# Nanobody mutations at the interface with a DUF924 domain-containing protein

Target, a DUF924 domain-containing protein: MTRDATANDTAALDPHAREVLDFWFGEPGSAEFGHARKIWFNGGAAFDDVLRARFGALHDAACEGACDHWAATPLGALALIVVLDQFSRNIHRGTPRAFAADKKALALARRIVSAGWDAQLPSGHHRAFAYLPFEHDEADESQREAVRLCAGIRDEAGCAGYHDFALRHAAVIARFGRFPHRNAILGRASTDEEAAFLRQPGSSF

Starting nanobody, numbered sequentially along the chain: QLQLVESGGGLVQAGGSMRLSCAASRNILMYRMGWHRQAPGKQRELVAKIGGGDTDYADSVKGRFTISRDNTKNTVYLQMNSLKVEDTAVYYCAAQDFDGVPGYWGQGTQVTVSS

Structure prediction before any mutation:
Amino acid sequence: MTRDATANDTAALDPHAREVLDFWFGEPGSAEFGHARKIWFNGGAAFDDVLRARFGALHDAACEGACDHWAATPLGALALIVVLDQFSRNIHRGTPRAFAADKKALALARRIVSAGWDAQLPSGHHRAFAYLPFEHDEADESQREAVRLCAGIRDEAGCAGYHDFALRHAAVIARFGRFPHRNAILGRASTDEEAAFLRQPGSSF
Amino acid sequence: QLQLVESGGGLVQAGGSMRLSCAASRNILMYRMGWHRQAPGKQRELVAKIGGGDTDYADSVKGRFTISRDNTKNTVYLQMNSLKVEDTAVYYCAAQDFDGVPGYWGQGTQVTVSS
């Protein structure tokens, strides 16, 4: 007897995990679902304030382990990754907390990939966000994995850009062993080569 | 590799208007776009940025400047109204992905506001 994990995953979602997925990816059946969302590329103070007001308490709870049970399903694990990896960057922009949950998000992403759960996600966009924790990790091994995984979705409609981003991130880690643009935020002294790189226009956008 | 080319700069009288354009060499849909400026003897500063649909402005230009984008033309605009002598600077177009990895810049275009 074969179970439809996607159908069961949707029906069994924690209501807060469903709210996160609906917010980030659109409701199933909506015109937005399965397509790139403009909100992913918002980075202004007004959007950050909306996200902080709506999801700030949930984000704190997720960081403290209160949402770990979401990770029992592919969609629940993705929702938790979005909270830890993406919402951290909106809610805590410009502070070390923007990156503090990255290791926890990476552990979830590794589990999703090793279990083959990424293949059960509804679209290439959903898979891309499950893979972002690899792209955000300051290790060559994680960067190679991000490039490999994003190459696997590049032919899906609207998904070619994720592989380009992964290649650009990997090149930075290959060159410096870390992301120099995080140095000031994390209180890390830049090397002379990193400082020269950071003086290039766009490095502090 | 994304290339950005600014145009539309020049000399304008205080109180006047000017529109800057930034042409991108390929699709900019998945980039945050922005304008920065550097006045003589000053540090480069963010002027305006535009994400998927949200905008943000430096306090010094709020209400006077408007950033917009046309993804079908791969172009970003900066409409500058009520220009002041203090707006004199080289204006740079910038692109950044959604993770903030250092992105791409244009060569800049000079804006000179005369009194």
């Amino acid at each position: 007897m074969t179970r439809d994990a996607t159908a069961n995953d949707t029906a069994a979602l924690d209501p807060h995990a469903r709210e996160v997925l609906d917010f980030w990816f659109g409701e199933p059946g909506s015109a937005e679902f399965g397509h790139a969302r403009k909100i992913w590329f918002n980075g202004g103070a007004a959007f950050d304030d909306v996200l902080r007001a709506r999801f700030g308490a949930l984000h704190d709870a997720a960081c403290e382990g209160a949402c770990d049970h979401w990770a029992a399903t592919p969609l629940g694990a993705l929702a938790l990754i979005v909270v830890l990896d993406q919402f951290s960057r909106n809610i805590h922009r410009g502070t070390p907390r923007a990156f503090a949950a990255d290791k926890k998000a990476l552990a979830l992403a590794r589990r999703i990939v090793s279990a083959g759960w990424d293949a059960q996600l509804p679209s290439g966009h959903h898979r891309a966000f499950a893979y972002l924790p690899f792209e955000h990790d300051e290790a060559d091994e994680s960067q190679r994995e991000a490039v490999r995984l994003c190459a696997g979705i590049r032919d899906e409609a609207g998904c070619a850009g994720y592989h380009d981003f992964a290649l650009r991130h990997a090149a930075v880690i290959a060159r410096f062993g870390r992301f120099p643009h995080r140095n000031a935020i994390l209180g890390r002294a830049s090397t002379d080569e990193e400082a020269a790189f950071l003086r290039q226009p766009g490095s502090s956008f | 590799q994304l290339q950005l080319v600014e145009s539309g700069g020049g000399l304008v009288q205080a109180g006047g208007s000017m529109r800057l354009s930034c042409a991108a060499s390929r699709n900019i849909l998945m980039y945050r776009m922005g304008w920065h400026r550097q006045a003589p003897g000053k540090q480069r500063e963010l002027v305006a940025k535009i994400g998927g649909g949200d905008t943000d402005y430096a306090d010094s230009v709020k209400g006077r400047f408007t950033i917009s984008r046309d993804n079908t033309k791969n172009t970003v605009y900066l409409q500058m109204n009520s220009l002041k002598v203090e707006d004199t600077a080289v204006y740079y177009c910038a692109a950044q992905d959604f993770d903030g990895v250092p992105g791409y810049w244009g060569q800049g275009t000079q804006v000179t506001v005369s009194s």

All structures and outcomes here are computed predictions, not measurements.

## CDR1 and the central CDR3 residues

Step 1 mutates the binder's leucine 29 to phenylalanine in CDR1, and predicted affinity is higher. Leu29 only grazes target Phe41, whereas Phe29 packs against target Ala36, Lys38 and Phe41. The larger ring probably covers surface that leucine cannot reach. This variant becomes the parent, the design on which the next step builds.

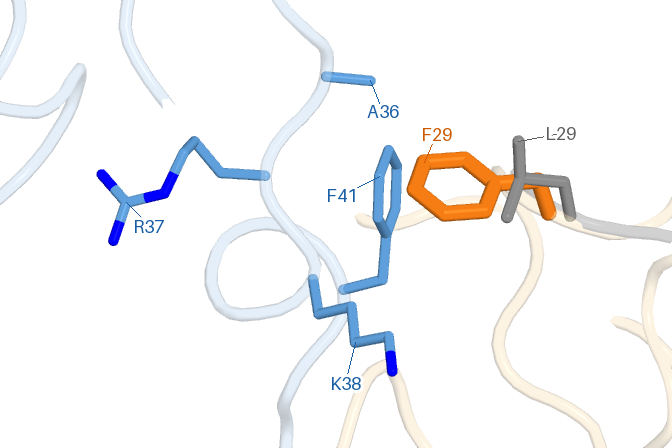
Leucine 29 (gray, old) to phenylalanine (orange, new), with target Ala36, Arg37, Lys38 and Phe41 (blue). Only one of the repeated predictions is pictured each time, with dashes for its possible hydrogen bonds; the description keeps to bonds found in a majority of the models.

Step 2 changes phenylalanine 98 to tryptophan and valine 101 to isoleucine in CDR3. The pair ranks better and is kept. Trp98 retains the packing against target Phe41, Leu132 and Phe165, reaches Tyr162, and donates a hydrogen bond to the Trp40 backbone, which a phenyl ring cannot do. Ile101 extends from target His169 to Val172 and Phe179, and its backbone bonds to Arg168. Either mutation could supply the gain.

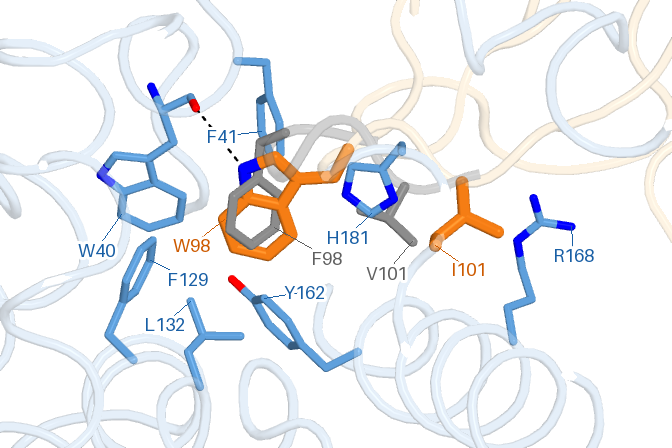
Phenylalanine 98 to tryptophan and valine 101 to isoleucine, with target Trp40, Phe41, Tyr162 and Arg168.

Step 3, aspartate 99 to leucine with proline 102 to leucine in CDR3, is computed to be strongly unfavorable and is dropped. In the parent, Asp99 hydrogen-bonds to target His169, and Pro102 lies against target Phe197, Gln200 and Ser203. The variant cannot be placed reliably on the target, so its contacts offer no explanation.

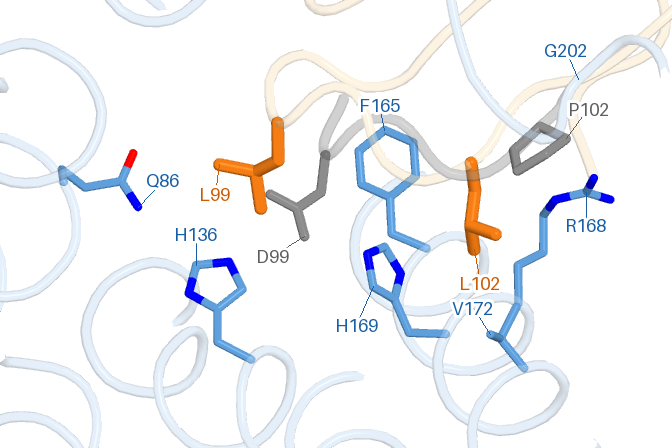
Aspartate 99 to leucine and proline 102 to leucine, with target His136, Arg168, His169 and Val172.

In step 4, isoleucine 101 to aspartate makes the design far less likely to bind, by the model, and the parent stays. Ile101 rests on target His169, Val172 and Phe179. No dependable complex emerges with aspartate, plausibly because a carboxylate is costly to bury against this largely nonpolar patch.

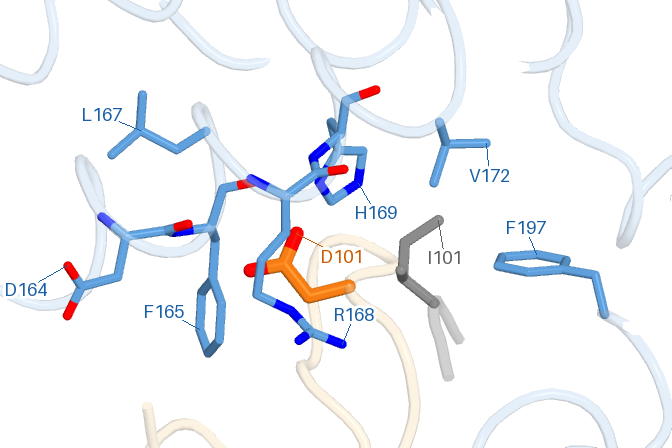
Isoleucine 101 to aspartate, laid onto the parent's pose, with target Arg168, His169 and Val172.

Step 5 combines aspartate 54 to threonine in CDR2 with tryptophan 98 to arginine and aspartate 99 to arginine. Predicted affinity is much lower, and none is kept. The parent's Asp54 bonds to the target backbone at Gly43 and Gly44, while Trp98 sits among hydrophobic side chains. The variant's position is uncertain. Long, positively charged residues may suit this part of CDR3 poorly, but their effect is not isolated.

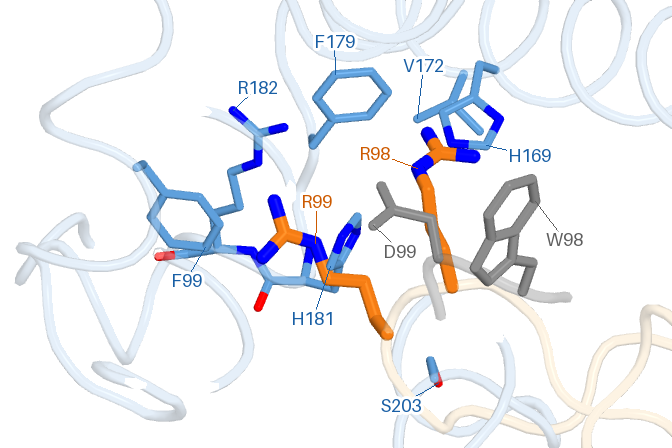
Tryptophan 98 to arginine and aspartate 99 to arginine, laid onto the parent's pose, with target His169, Phe179 and His181.

## Loop contacts around target Phe41 and Arg168

Step 6 returns phenylalanine 29 to leucine and changes aspartate 54 to serine. It ranks far worse than the parent, which is retained. The mutations remove the ring lying along target Ala36, Arg37, Lys38 and Phe41, and the carboxylate that bonds to the target's glycine loop. With no credible bound structure, the cost cannot be assigned to either.

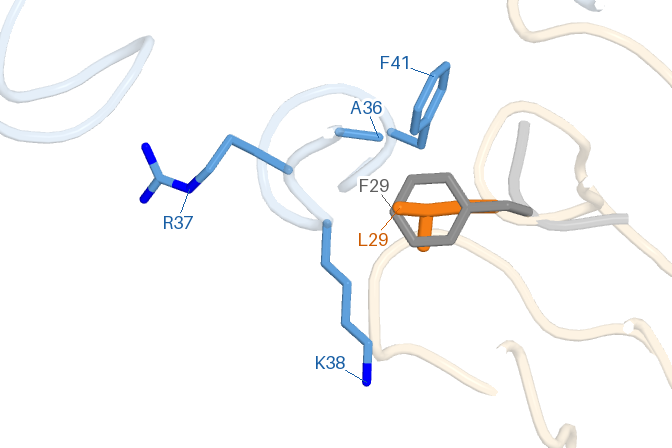
Phenylalanine 29 to leucine, with target Ala36, Arg37, Lys38 and Phe41.

Step 7 changes only phenylalanine 29 to tyrosine, and is computed to be strongly unfavorable. Tyrosine adds just a hydroxyl to the ring that packs beside target Lys38 and Phe41. That group may lack room or a hydrogen-bond partner, although the model gives no trustworthy geometry to confirm this. Phe29 stays.

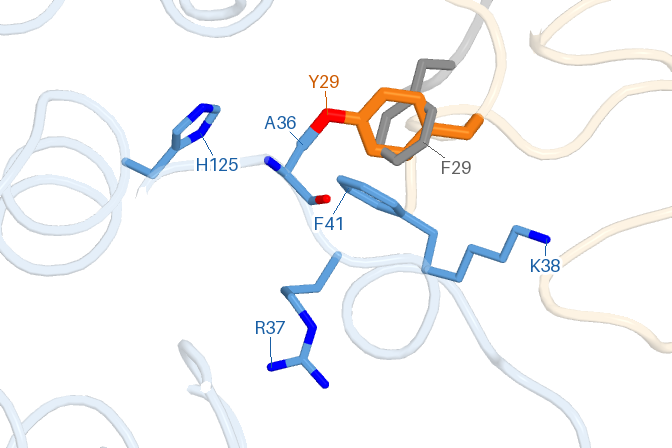
Phenylalanine 29 to tyrosine, with target Ala36, Lys38, Phe41 and His125.

Step 8 mutates arginine 26 to asparagine in CDR1, with aspartate 97 to glutamate and isoleucine 101 to histidine in CDR3. Predicted affinity falls sharply, and the set is discarded. In the parent, Arg26 forms a salt bridge with target Asp164, Asp97 forms one with target Arg168, and Ile101 supplies nonpolar packing. Any of these could be disturbed, but the variant's binding mode is unresolved.

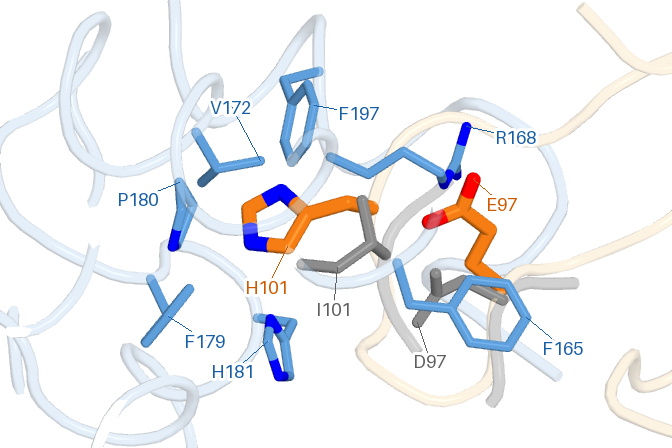
Aspartate 97 to glutamate and isoleucine 101 to histidine, laid onto the parent's pose, with target Phe165, Arg168 and Val172.

With arginine 32 to tyrosine in CDR1, step 9 is much less likely to bind, by the model. Arg32 bonds to the backbone of target Phe41 and lies against Phe205, despite the like charge of target Arg93 nearby. The variant finds no convincing placement, perhaps because a rigid ring cannot reproduce arginine's flexible reach. Arg32 remains.

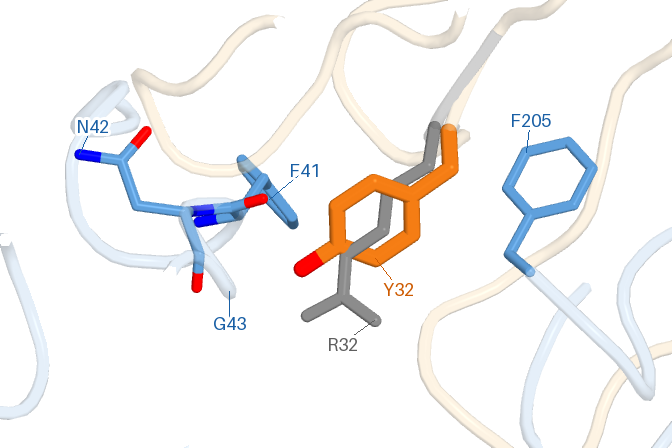
Arginine 32 to tyrosine, laid onto the parent's pose, with target Phe41, Asn42 and Phe205.

Step 10 pairs methionine 33 to leucine in CDR1 with glycine 53 to aspartate in CDR2, and ranks better, giving a new parent. Position 33 makes only marginal contact with target Phe205 before and after. Asp53 keeps glycine's backbone bond to target Asn42, adds a side-chain bond to it, and packs against target Lys38, whose charge it complements. Elsewhere, the binder's Arg26 loses its salt bridge, which therefore seems dispensable.

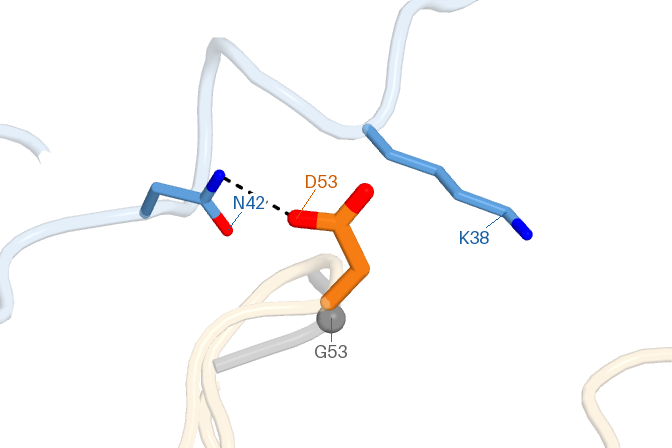
Glycine 53 to aspartate, with target Lys38 and Asn42.

## The target's C-terminal segment and Asn42 loop

Step 11 changes glutamine 96 to isoleucine, isoleucine 101 to valine and proline 102 to leucine, all in CDR3. Predicted affinity is higher, and all three carry forward. Ile96 replaces a hydrogen bond to target Gly202 with packing and stays against Phe205. Val101 holds the patch around target Val172, and its backbone bonds to Gln200. Leu102 keeps proline's contact with target Phe197 and also packs against Arg168 and Val172. Better nonpolar fit may outweigh the loss of the salt bridge from binder Asp97, though no single mutation can be credited.

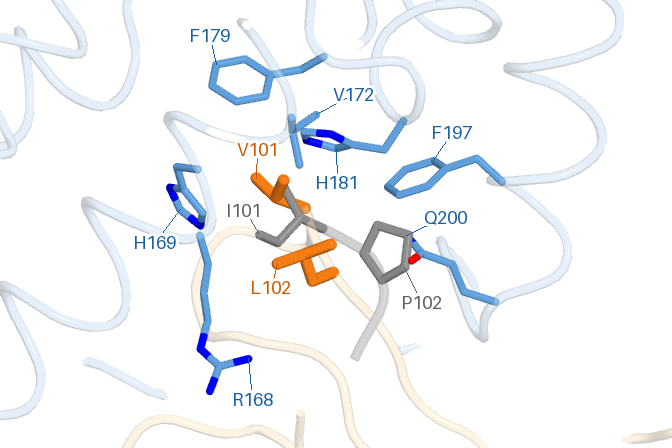
Isoleucine 101 to valine and proline 102 to leucine, with target Arg168, Val172, Phe197 and Gln200.

Step 12, arginine 32 to valine with isoleucine 96 to aspartate, ranks far worse and is dropped. Arg32 spans target Phe41 and Phe205, whereas the short valine scarcely reaches Phe41. Asp96 loses contact with target Gly202 and sets a charge against the Phe205 ring. The binder's Lys49 also parts from that ring, suggesting a wider loosening around the target's C terminus.

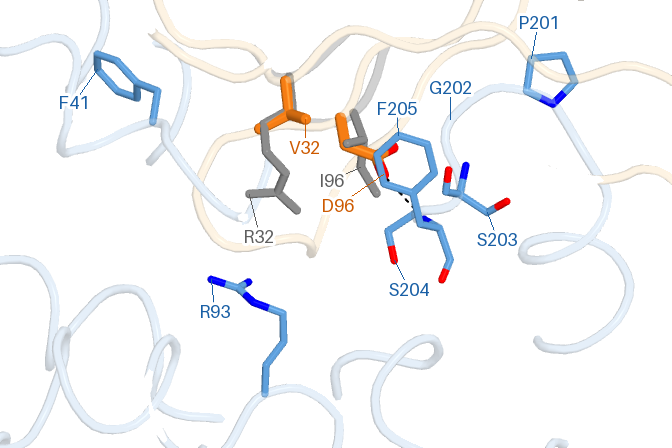
Arginine 32 to valine and isoleucine 96 to aspartate, with target Phe41, Arg93, Gly202 and Phe205.

Step 13 reverts aspartate 53 to glycine, and predicted affinity is essentially unchanged. Packing against target Lys38 and the side-chain bond to Asn42 disappear, while the backbone bond survives. The parent keeps Asp53, but its extra contacts appear to add little here, which cautions against crediting them for step 10.

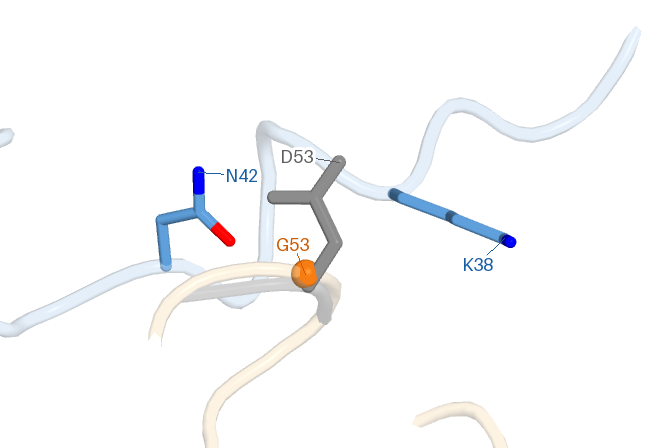
Aspartate 53 to glycine, with target Lys38 and Asn42.

In step 14, arginine 32 to glycine and leucine 102 to phenylalanine are together computed to be strongly unfavorable, so the parent stands. Gly32 loses the packing against target Phe41 and only skims Phe205. Phe102 leaves target Val172 and Phe197 for Phe165 and His169, remaining against Arg168. The result fits the other losses of Arg32, although the displaced ring may contribute.

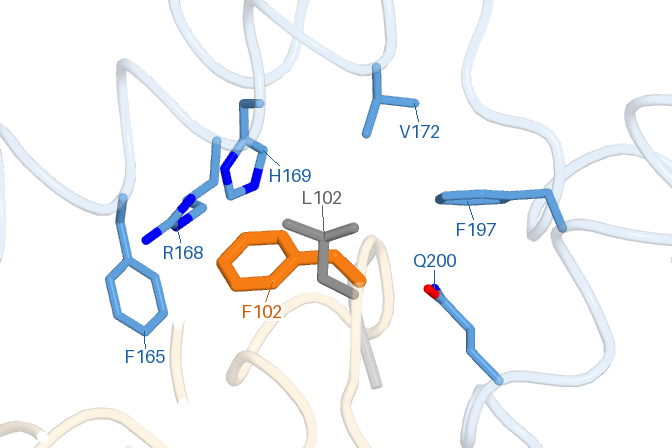
Leucine 102 to phenylalanine, with target Phe165, Arg168, His169, Val172 and Phe197.

## The CDR3 tip and the loop bases

Step 15 mutates aspartate 99 to leucine alone. The design is more likely to bind, by the model, and becomes the parent. Asp99 hydrogen-bonds to target His136 but sits near the negative Glu135. Leu99 packs against target Leu132, Glu135, His136 and His169, so relief of repulsion and added packing probably outweigh the lost bond. Both leucines of step 3 are now present, which suggests that their effect depends on the surrounding sequence.

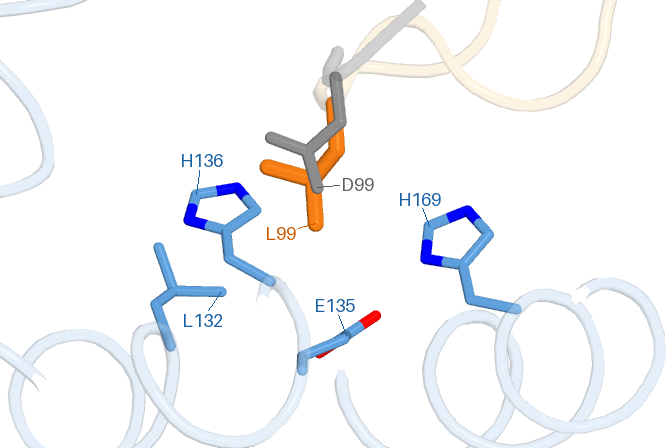
Aspartate 99 to leucine, with target Leu132, Glu135, His136 and His169.

Step 16 changes leucine 33 to glycine in CDR1 and glycine 51 to aspartate in CDR2. Predicted affinity is far lower, and neither is kept. Both parent residues hardly touch the target, and the variant has no reliable placement, so direct contacts do not explain the loss. These positions may instead support the shape of the binder's loops.

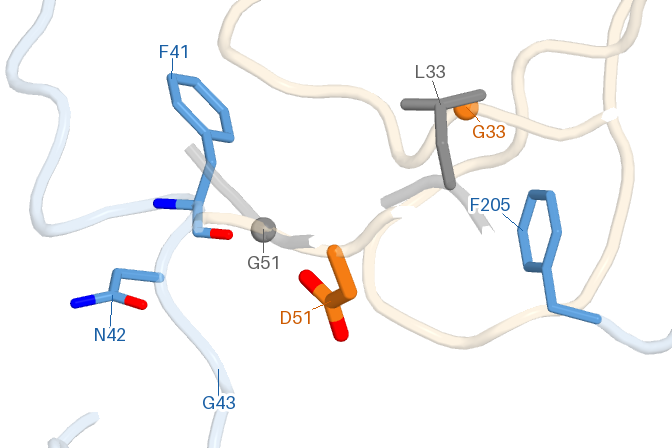
Leucine 33 to glycine and glycine 51 to aspartate, with target Phe41, Asn42 and Phe205.

Step 17 combines glycine 34 to tyrosine in CDR1 with glycine 100 to threonine and leucine 102 to histidine in CDR3. It ranks worse and is not adopted. Where the glycines make little contact, Tyr34 packs against target Pro201 and Gly202, and Thr100 bonds to target His181 and Gln200. However, His102 lacks leucine's contact with target His169, and the binder's His36, Ala94 and Ile96 all leave target Phe205. The new contacts apparently do not compensate.

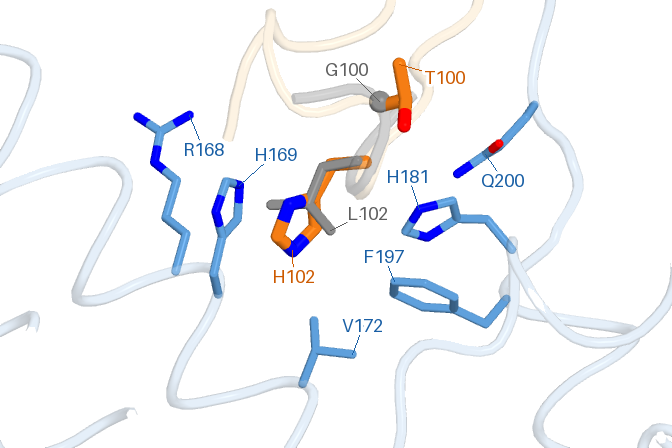
Glycine 100 to threonine and leucine 102 to histidine, with target His169, His181, Phe197 and Gln200.

## The whole interface

The design from step 15 is the best overall, ranking far better than the start with a confidently predicted interface. It differs from the start at Phe29, Leu33, Asp53, Ile96, Trp98, Leu99 and Leu102.

Final sequence: QLQLVESGGGLVQAGGSMRLSCAASRNIFMYRLGWHRQAPGKQRELVAKIGGDDTDYADSVKGRFTISRDNTKNTVYLQMNSLKVEDTAVYYCAAIDWLGVLGYWGQGTQVTVSS

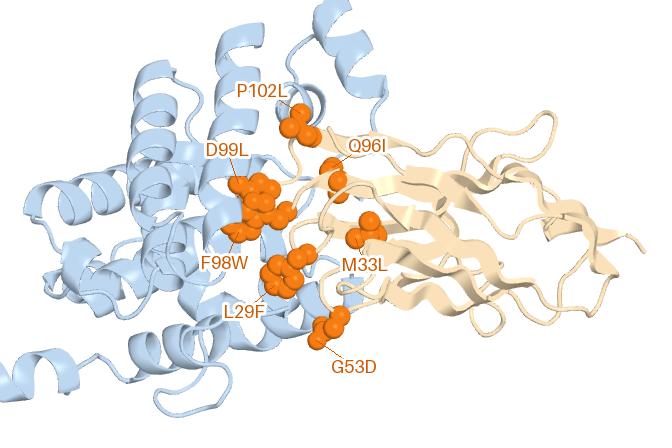
The final complex, with the target pale blue, the binder pale orange and side chains that differ from the start as orange spheres.

The predictions favor a largely hydrophobic CDR3. A large aromatic at binder position 98 fits among target Phe41, Leu132, Tyr162 and Phe165, and leucine at 99 suits the surface beside target Glu135, given the rest of this sequence. Aliphatic residues at 101 and 102 cover target His169, Val172 and Phe197, while isoleucine at 96 joins framework residues against target Phe205.

In the other loops, they favor phenylalanine at 29 and arginine at 32, both against target Phe41. CDR2 hydrogen-bonds to the target from Asn42 to Gly44, with either aspartate or glycine acceptable at 53. Asp54 is retained, although it is never tested alone.

The predictions disfavor tyrosine at 29, aspartate at 101 and every tested replacement of Arg32. Combined mutations also argue, less directly, against arginines at 98 and 99, aspartate at 96, glycine at 33 with aspartate at 51, and changes that pull the binder away from target Phe205.